Student: The target is the putative zinc ribbon domain-containing protein from Methanococcoides: MDMKEFEGMVFCQSCGMPLGKDEDFGTNADGIKNDEYCLYCYQTGKFTQPDITLEEMIEQTSKAIDKEGVMSLEEAKELSQQNIPKLKRWK

The starting antibody Fv is: VH: EVQLVESGGGLVQPGGSLRLSCAASGFTSDYYLMHWVRQAPGKGLEWVASIFNYNGKTYYADSVKGRFTISADTSKNTAYLQMNSLRAEDTAVYYCARNNLTGWFALVVALEYWGQGTLVTVSS VL: DIQMTQSPSSLSASVGDRVTITCRASQSSFIFVAWYQQKPGKAPKLLIYSSTRLQSGVPSRFSGSRSGTDFTLTISSLQPEDFATYYCQQNKLFPVPLTFGQGTKVEIK

This is the structural model for those sequences.
């Protein structure tokens, strides 16, 4: 999977969700927008699920993609398995 | 009511310039790609350019790179296509089209909304 | 680069016929296809997105399917209002570039 065609888009460095508008971003401890993580993963300077494992994040994200109806659950799992381990949080 | 309206088409000589506009109304999302797609007389559809309104990132077909510039004015909900160095093969109806990019839908594009099109004729 | 080959370029059919239009992609992974209907002098209208999903307001006689690199639009029982040109459109997983098939003109026999 090659992400270079998507260079203009920002992705949550925890779950991989595309971030397009200010309300999609998480917040730092001072309430200012965090540039790296989404609102679901990062609030007030802390991860919302600090103990979630990589495997659990892959499963959770795959279900979210499937629920939105953009691809099959199997495709969502493959995408998540290929990309989530490469995100900053999991390196 | 959701609406896209193109304007700015017309007759122009080779080497000339035109600026097309695509005015959007009735949309509730501030997060989208706006596309220009053209159709030469009697021919199929050809993607021309796209802009991501949030960060201004632009994308171009090889056939127009260096000659066309897509832009957007978010305050007016309007996208533009500046067409320079026009050639006869640029003669087409130009459509603007839009999808909404939210959450994981940003990974899959289908053009749900289309304008009526504006005709550009490049001829001596 | 993904290449899309749409076939046939035209066909003649009668009201009530089952019509099948195919787009073939040069790659197999993470390709999504939309199908559009276009009538003369009008903008294209979205019928199918994500290869198989019916757009809201589109009659259920339209369906999309996928088998490997072959993507198919089917009209189960052709109606008079279905005489039009049909285009497939693909993107990879990401929103650009877009590539359209060459189109299929469906004409009344």
């Amino acid at each position: 999977m090659d992400m270079k065609e998507f260079e203009g888009m920002v992705f949550c460095q925890s779950c991989g969700m595309p971030l397009g508008k200010d309300e999609d971003f998480g917040t730092n401890a001072d309430g200012i927008k965090n540039d790296e993580y989404c609102l679901y993963c990062y609030q007030t300077g802390k991860f919302t699920q600090p103990d979630i494992t990589l495997e659990e994040m892959i499963e959770q994200t795959s279900k979210a993609i499937d629920k939105e109806g953009v691809m099959s659950l199997e495709e969502a799992k493959e995408l998540s398995q290929q990309n989530i381990p490469k995100l900053k949080r999991w390196k | 009511e959701v609406q896209l309206v193109e304007s700015g088409g017309g007759l122009v000589q080779p080497g000339g310039s035109l600026r097309l506009s695509c005015a959007a109304s009735g949309f509730t999302s501030d997060y989208y790609l706006m596309h220009w797609v053209r159709q030469a007389p009697g021919k199929g559809l050809e993607w021309v350019a796209s802009i991501f309104n949030y960060n201004g990132k632009t994308y171009y077909a090889d056939s127009v790179k260096g000659r066309f510039t897509i832009s957007a004015d978010t305050s007016k909900n309007t996208a533009y296509l500046q067409m320079n160095s026009l050639r006869a093969e640029d003669t087409a109806v130009y459509y603007c089209a839009r999808n909404n990019l939210t959450g994981w839908f940003a990974l899959v594009v289908a053009l749900e909304y289309w304008g009526q099109g504006t005709l550009v004729t490049v001829s001596s | 680069d993904i290449q899309m080959t749409q076939s046939p370029s035209s066909l003649s059919a009668s009201v009530g016929d089952r019509v099948t239009i195919t787009c073939r992609a040069s790659q197999s992974s993470f390709i999504f296809v939309a199908w559009y209907q276009q009538k003369p002098g009008k903008a294209p209208k979205l019928l199918i997105y994500s290869s198989t999903r019916l757009q809201s307001g589109v009659p259920s006689r339209f369906s999309g399917s996928r088998s490997g690199t072959d993507f198919t639009l089917t009209i189960s029982s052709l109606q008079p209002e279905d005489f039009a040109t049909y285009y497939c459109q693909q993107n990879k997983l990401f929103p650009v570039p877009l590539t359209f098939g060459q189109g299929t003109k469906v004409e009344i026999k």

Tutor: All structures and binding effects here are computed predictions, not measurements.

Student: Numbering sequentially along the heavy chain (HC) and light chain (LC), does HC N55→F in CDR-H2 enhance binding?

Tutor: The starting design has no reliable docking position, so N55 has no clear partners. No, the mutation is predicted to reduce binding. The mutant does not settle on the target either, leaving the cause unclear.

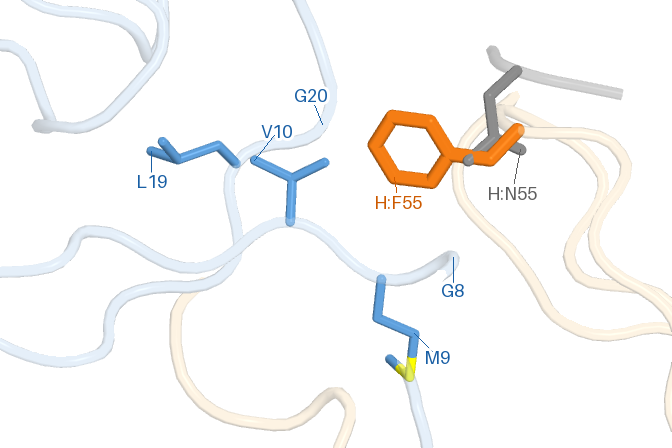
HC N55→F, with the old side chain gray, the new one orange, and target G8, M9, V10, L19 and G20 blue. Only one of the repeated predictions is pictured each time, with dashes for its possible hydrogen bonds; the text follows the consensus of the predictions, so the two can differ.

Student: Is HC W104→D in CDR-H3 expected to be affinity-enhancing or affinity-reducing?

Tutor: Expected to be reducing. Docking remains uncertain, but a small, charged side chain offers much less surface to bury than tryptophan.

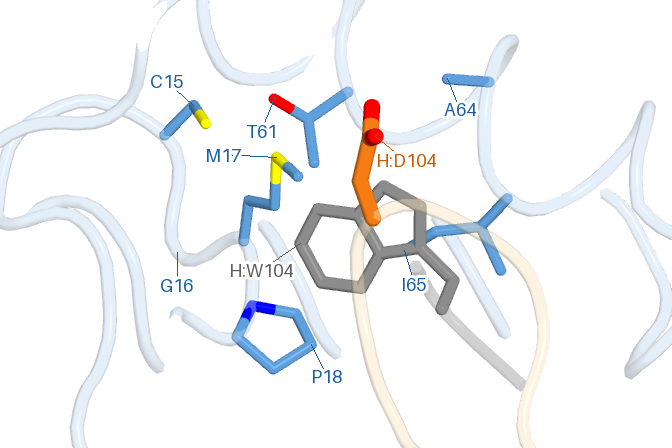
HC W104→D, with target C15 to P18, T61, A64 and I65.

Student: Does HC G103→V, just next door, reduce binding?

Tutor: Yes, it is predicted to. There are no trustworthy contacts to compare, though a branched side chain could restrict a loop that glycine leaves flexible.

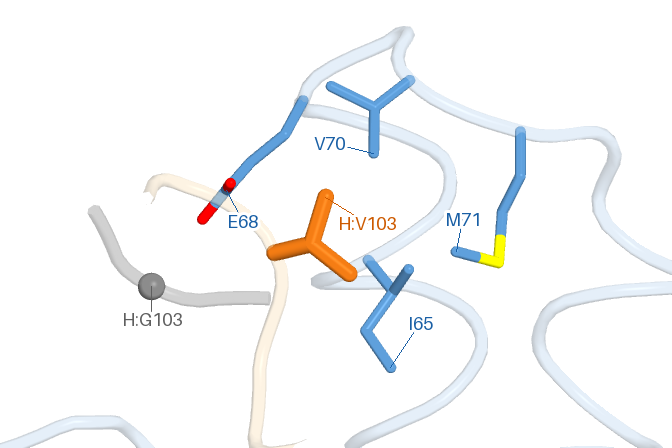
HC G103→V, with the old binder overlaid on the new pose and target I65, E68, V70 and M71.

Student: Is HC G103→I with LC K92→R, in CDR-L3, worth synthesizing for tighter binding?

Tutor: No, it is predicted to bind worse. The complex is still ill-defined, and the two effects cannot be separated.

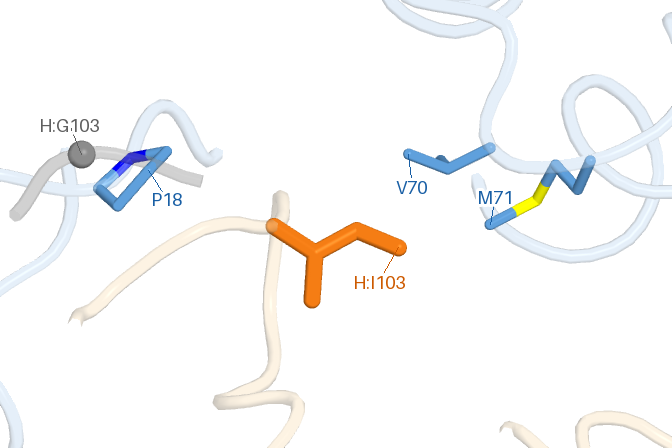
HC G103→I, with the old binder overlaid on the new pose and target P18, V70 and M71.

Student: Does HC W104→V enhance binding?

Tutor: No, predicted binding falls, again without dependable docking. Valine and aspartate both fare poorly, so hydrophobicity alone may not replace the large ring.

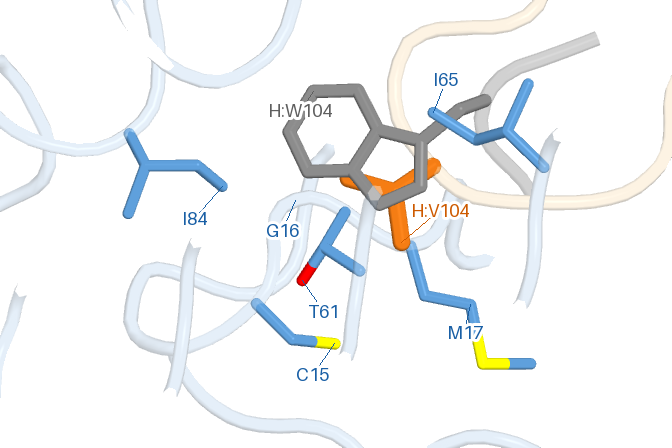
HC W104→V, with the old binder overlaid on the new pose and target C15, G16, M17, T61 and I65.

Student: Which way is HC A106→E, also in CDR-H3, expected to move affinity?

Tutor: Downward, so the starting design remains the best so far. Another acid may be unwelcome on an acid-rich target, but no reliable contacts test that idea.

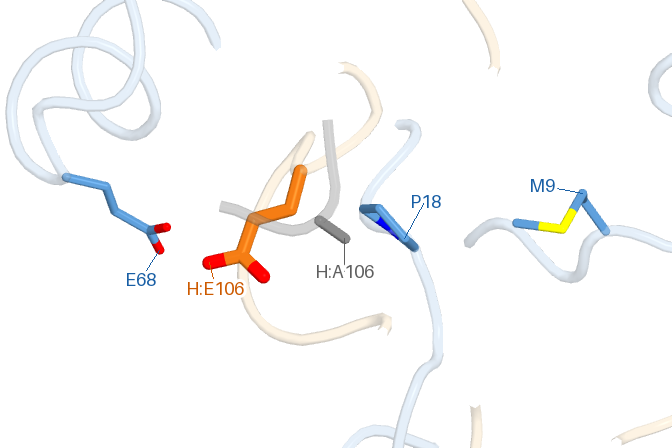
HC A106→E, with target M9, P18 and E68.

Student: HC F105, in the same loop, has no defined partners either. Does F105→R reduce binding?

Tutor: No, predicted binding increases greatly, and this becomes the best design so far. The antibody now docks convincingly, yet R105 only grazes target V70, too little to explain the gain. Positive charge may suit the acidic target, or the loop may sit differently.

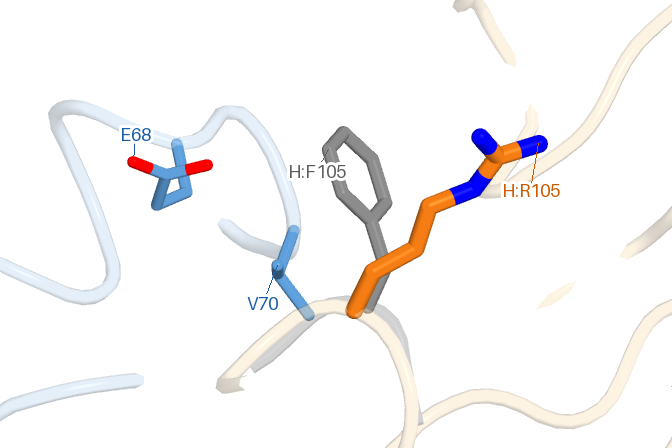
HC F105→R, with target E68 and V70.

Student: Now HC Y31, in CDR-H1, lies against target G20, K21 and F25, and hydrogen bonds to D22 and, backbone to backbone, to G20. HC L33 has no lasting contact. Is Y31→H with L33→A worth making?

Tutor: Yes, binding is predicted to improve, and both are carried forward. H31 keeps the G20 backbone bond, packs against target V10 and G20, and hydrogen bonds to the L19 backbone. A33 makes no steady contact. Elsewhere, HC N55 bonds to the target E7 backbone, HC L101 meets M9, and HC L107 meets I65. The pair may seat the loops better, but neither mutation can take the credit alone.

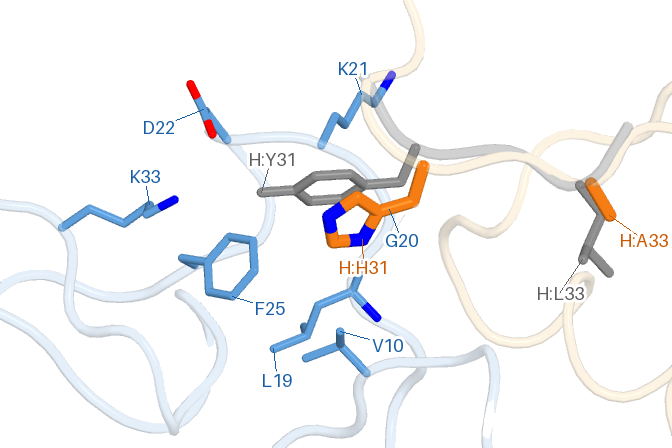
HC Y31→H and L33→A, with target V10, L19 to D22, and F25.

Student: LC F30, in CDR-L1, rests on target M1, E75 and E78. Does F30→H enhance binding?

Tutor: No, predicted binding is about the same, and F30 stays. H30 just brushes target E78, while HC D30, F52 and L107 lose contacts with target D22, M9 and I65, respectively. Why these losses cost so little is unclear.

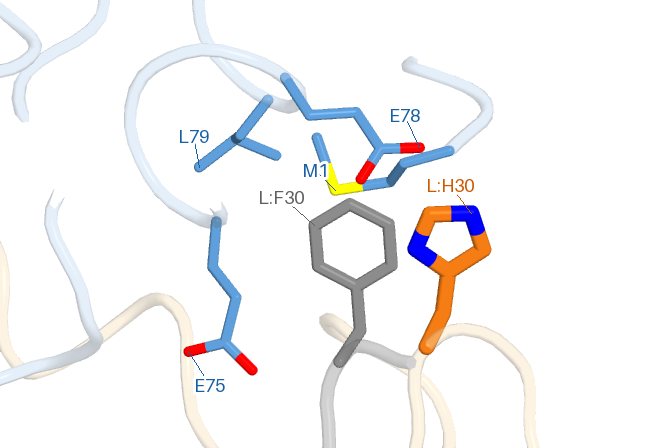
LC F30→H, with target M1, E75, E78 and L79.

Student: HC A106 sits against target P18, and LC P95, in CDR-L3, against F6. Is HC A106→Y with LC P95→S expected to raise or lower affinity?

Tutor: Expected to lower it. Y106 barely reaches target M9 and S95 barely reaches E5, although LC F94 gains packing on M9. Tyrosine may be too bulky, or serine may loosen a loop that proline braces.

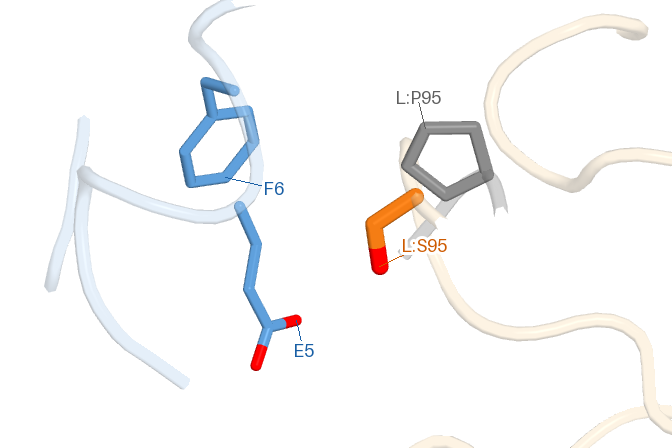
LC P95→S, with target E5 and F6.

Student: In the best design so far, LC F94 contacts target M1. Does F94→G reduce binding?

Tutor: No, it increases predicted binding, so we keep it. G94 only skims target E5 and F6, and HC D30 loses its hydrogen bond to the D22 backbone. The contacts do not account for the gain; perhaps dropping the ring lets CDR-L3 settle more comfortably.

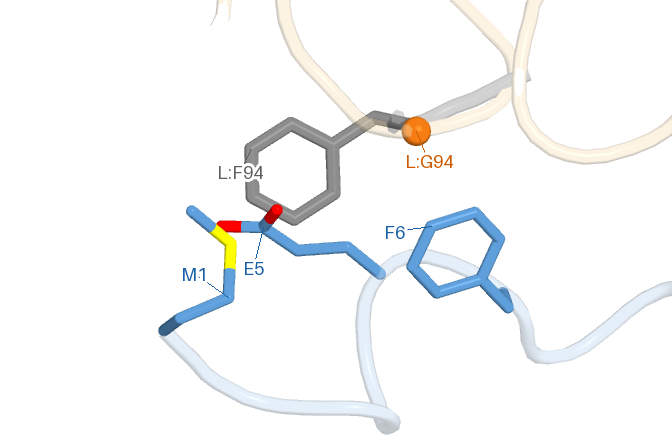
LC F94→G, with target M1, E5 and F6.

Student: LC F32, in CDR-L1, leans on target M71. Is F32→M worth synthesizing?

Tutor: No, the prediction is weaker binding. M32 reaches both target V70 and M71, and LC L93 also picks up M71. More contacts need not mean a better fit: a rigid ring may suit this spot better than a flexible chain.

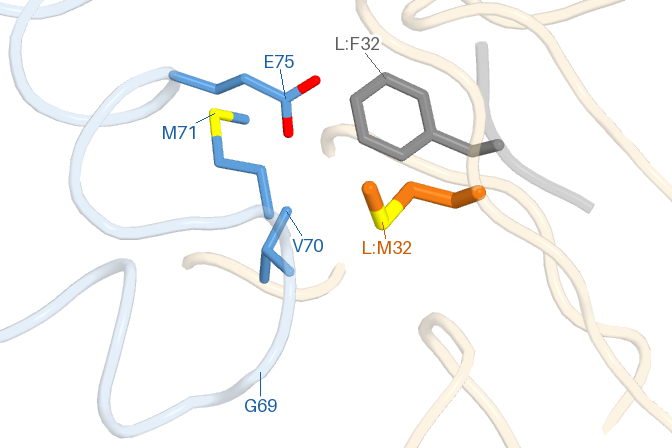
LC F32→M, with target G69, V70, M71 and E75.

Student: HC L107, in CDR-H3, nestles against target F6, P18 and I65, while LC S50, in CDR-L2, touches V70. Does HC L107→G with LC S50→I enhance binding?

Tutor: No, predicted binding drops sharply, and reliable docking is lost. Removing leucine plausibly leaves a gap in a hydrophobic patch, though isoleucine could also crowd target V70.

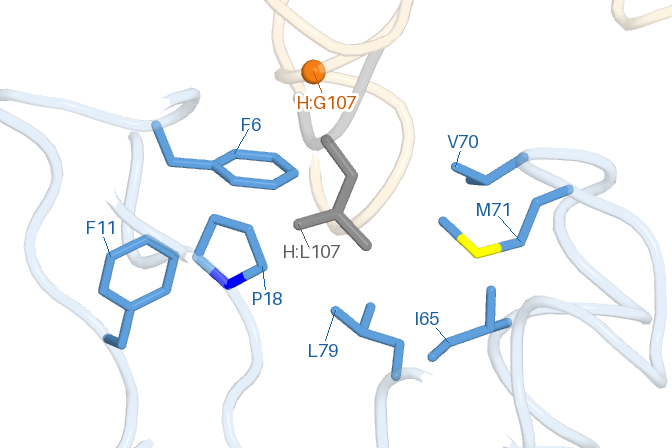
HC L107→G, with target F6, F11, P18, I65, V70, M71 and L79.

Student: HC T102, in CDR-H3, packs against target G20 and hydrogen bonds to D24. LC F30 now lies on target E75 and E78. What is expected of HC T102→P with LC F30→Y?

Tutor: A large fall in predicted affinity. P102 has no stable contact, HC D30 loses its backbone bond to target G20, and HC H31 lets go of V10 and L19. Meanwhile, LC Y30 packs on target M1 and E75 and hydrogen bonds to E75 and E78, and HC Y54 gains G8 and M9. Proline lacks both threonine's hydroxyl and a backbone NH, making it the likelier culprit, though it is not tested alone.

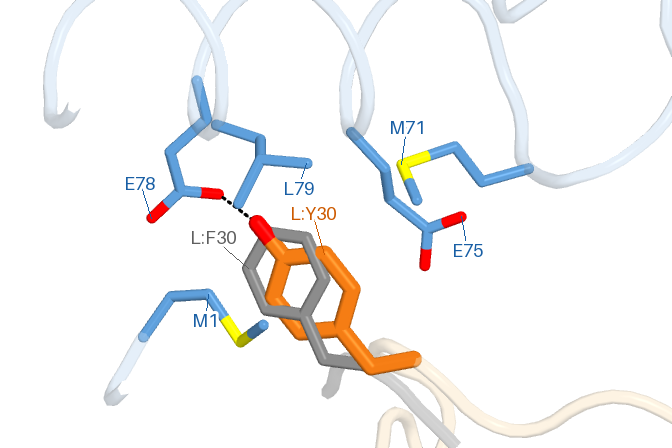
LC F30→Y, with target M1, M71, E75, E78 and L79.

Student: With LC F30 still on target E75 and E78, does F30→L reduce binding?

Tutor: Yes, in the prediction it does. L30 keeps target E75 but loses E78. Since histidine is tolerated, a flat ring may matter more than hydrophobicity on this helix.

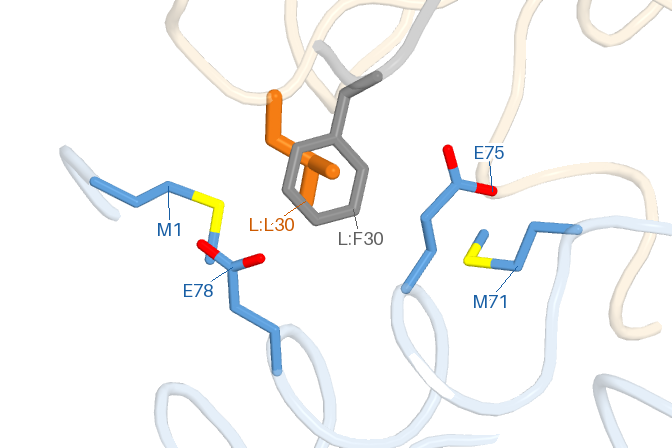
LC F30→L, with target M1, M71, E75 and E78.

Student: HC G103 forms a backbone-to-backbone hydrogen bond with target P18, and LC F32 rests on M71. Is HC G103→T with LC F32→Y worth making?

Tutor: Probably not; predicted binding looks unchanged, and neither is kept. T103 preserves the P18 bond. Y32 holds target M71 and adds packing and a hydrogen bond with E75, which also bonds to the LC F30 backbone. These bonds may merely replace ones to water, or the mutations may offset each other.

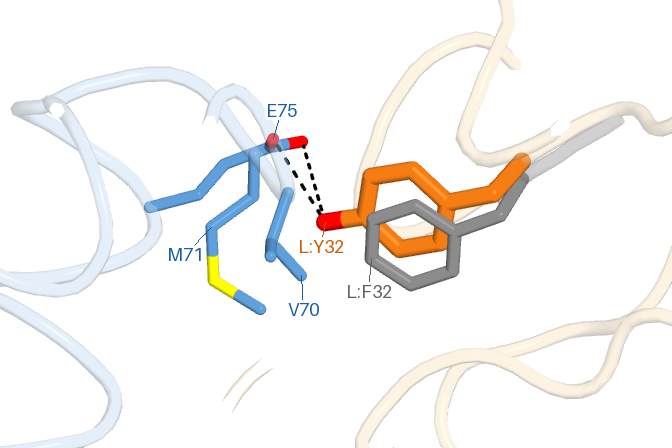
LC F32→Y, with target V70, M71 and E75.

Student: HC D30, in CDR-H1, bonds backbone to backbone with target G20 and sits near the like-charged D22. HC W104 spans target C15, G16, M17, P18, T61, A64, I65 and E68. Does D30→S with W104→Y enhance binding?

Tutor: No, it is predicted to reduce it. S30 removes the charge repulsion and adds another bond to the G20 backbone, but Y104 loses target C15 and G16. The smaller ring probably underfills the pocket, consistent with the other W104 mutants, although serine's effect is not isolated.

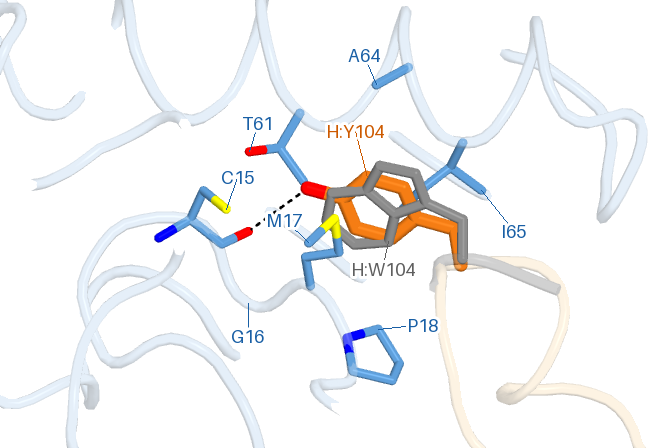
HC W104→Y, with target C15 to P18, T61, A64 and I65.

Student: Which design is best overall?

Tutor: The one with HC Y31→H, L33→A and F105→R plus LC F94→G, predicted to bind far better than the start: VH: EVQLVESGGGLVQPGGSLRLSCAASGFTSDHYAMHWVRQAPGKGLEWVASIFNYNGKTYYADSVKGRFTISADTSKNTAYLQMNSLRAEDTAVYYCARNNLTGWRALVVALEYWGQGTLVTVSS VL: DIQMTQSPSSLSASVGDRVTITCRASQSSFIFVAWYQQKPGKAPKLLIYSSTRLQSGVPSRFSGSRSGTDFTLTISSLQPEDFATYYCQQNKLGPVPLTFGQGTKVEIK

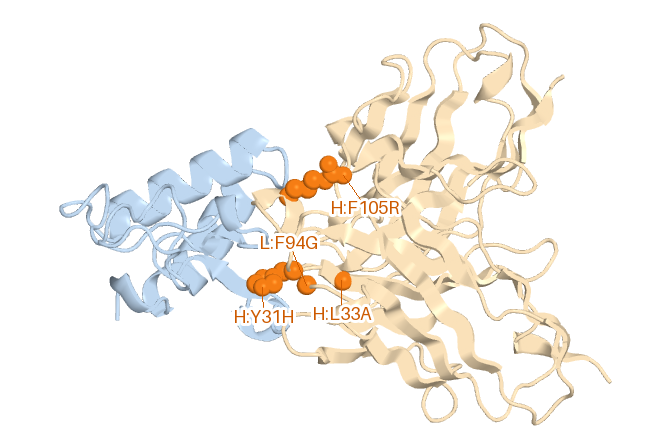
The final complex, with the target pale blue, the binder pale orange and the changed side chains as orange spheres.

Student: So what does this target want from a binder?

Tutor: The predictions favor a hydrophobic CDR-H3 core: tryptophan at HC 104 between target C15–P18 and the T61–E68 helix, leucine at HC 107 on F6, P18 and I65, and a small HC 106. Beside it, HC D30, H31, L101 and G103 make backbone hydrogen bonds to target P18 or G20, and the polar HC T102 engages D24. Arginine is favored over phenylalanine at HC 105, despite little direct contact.

Around the edges, they favor rings at LC 30 and 32, facing target E75, E78 and M71, and glycine at LC 94 between L93 and P95, which both pack on target F6. The modelled salt bridges, HC K57 to target E7 and LC R66 to E75, go untested.

They argue against shrinking HC W104 or swapping those LC rings for aliphatic chains and, less certainly because the mutations come in pairs, against glycine at HC 107, proline at HC 102 or bulk at HC 106.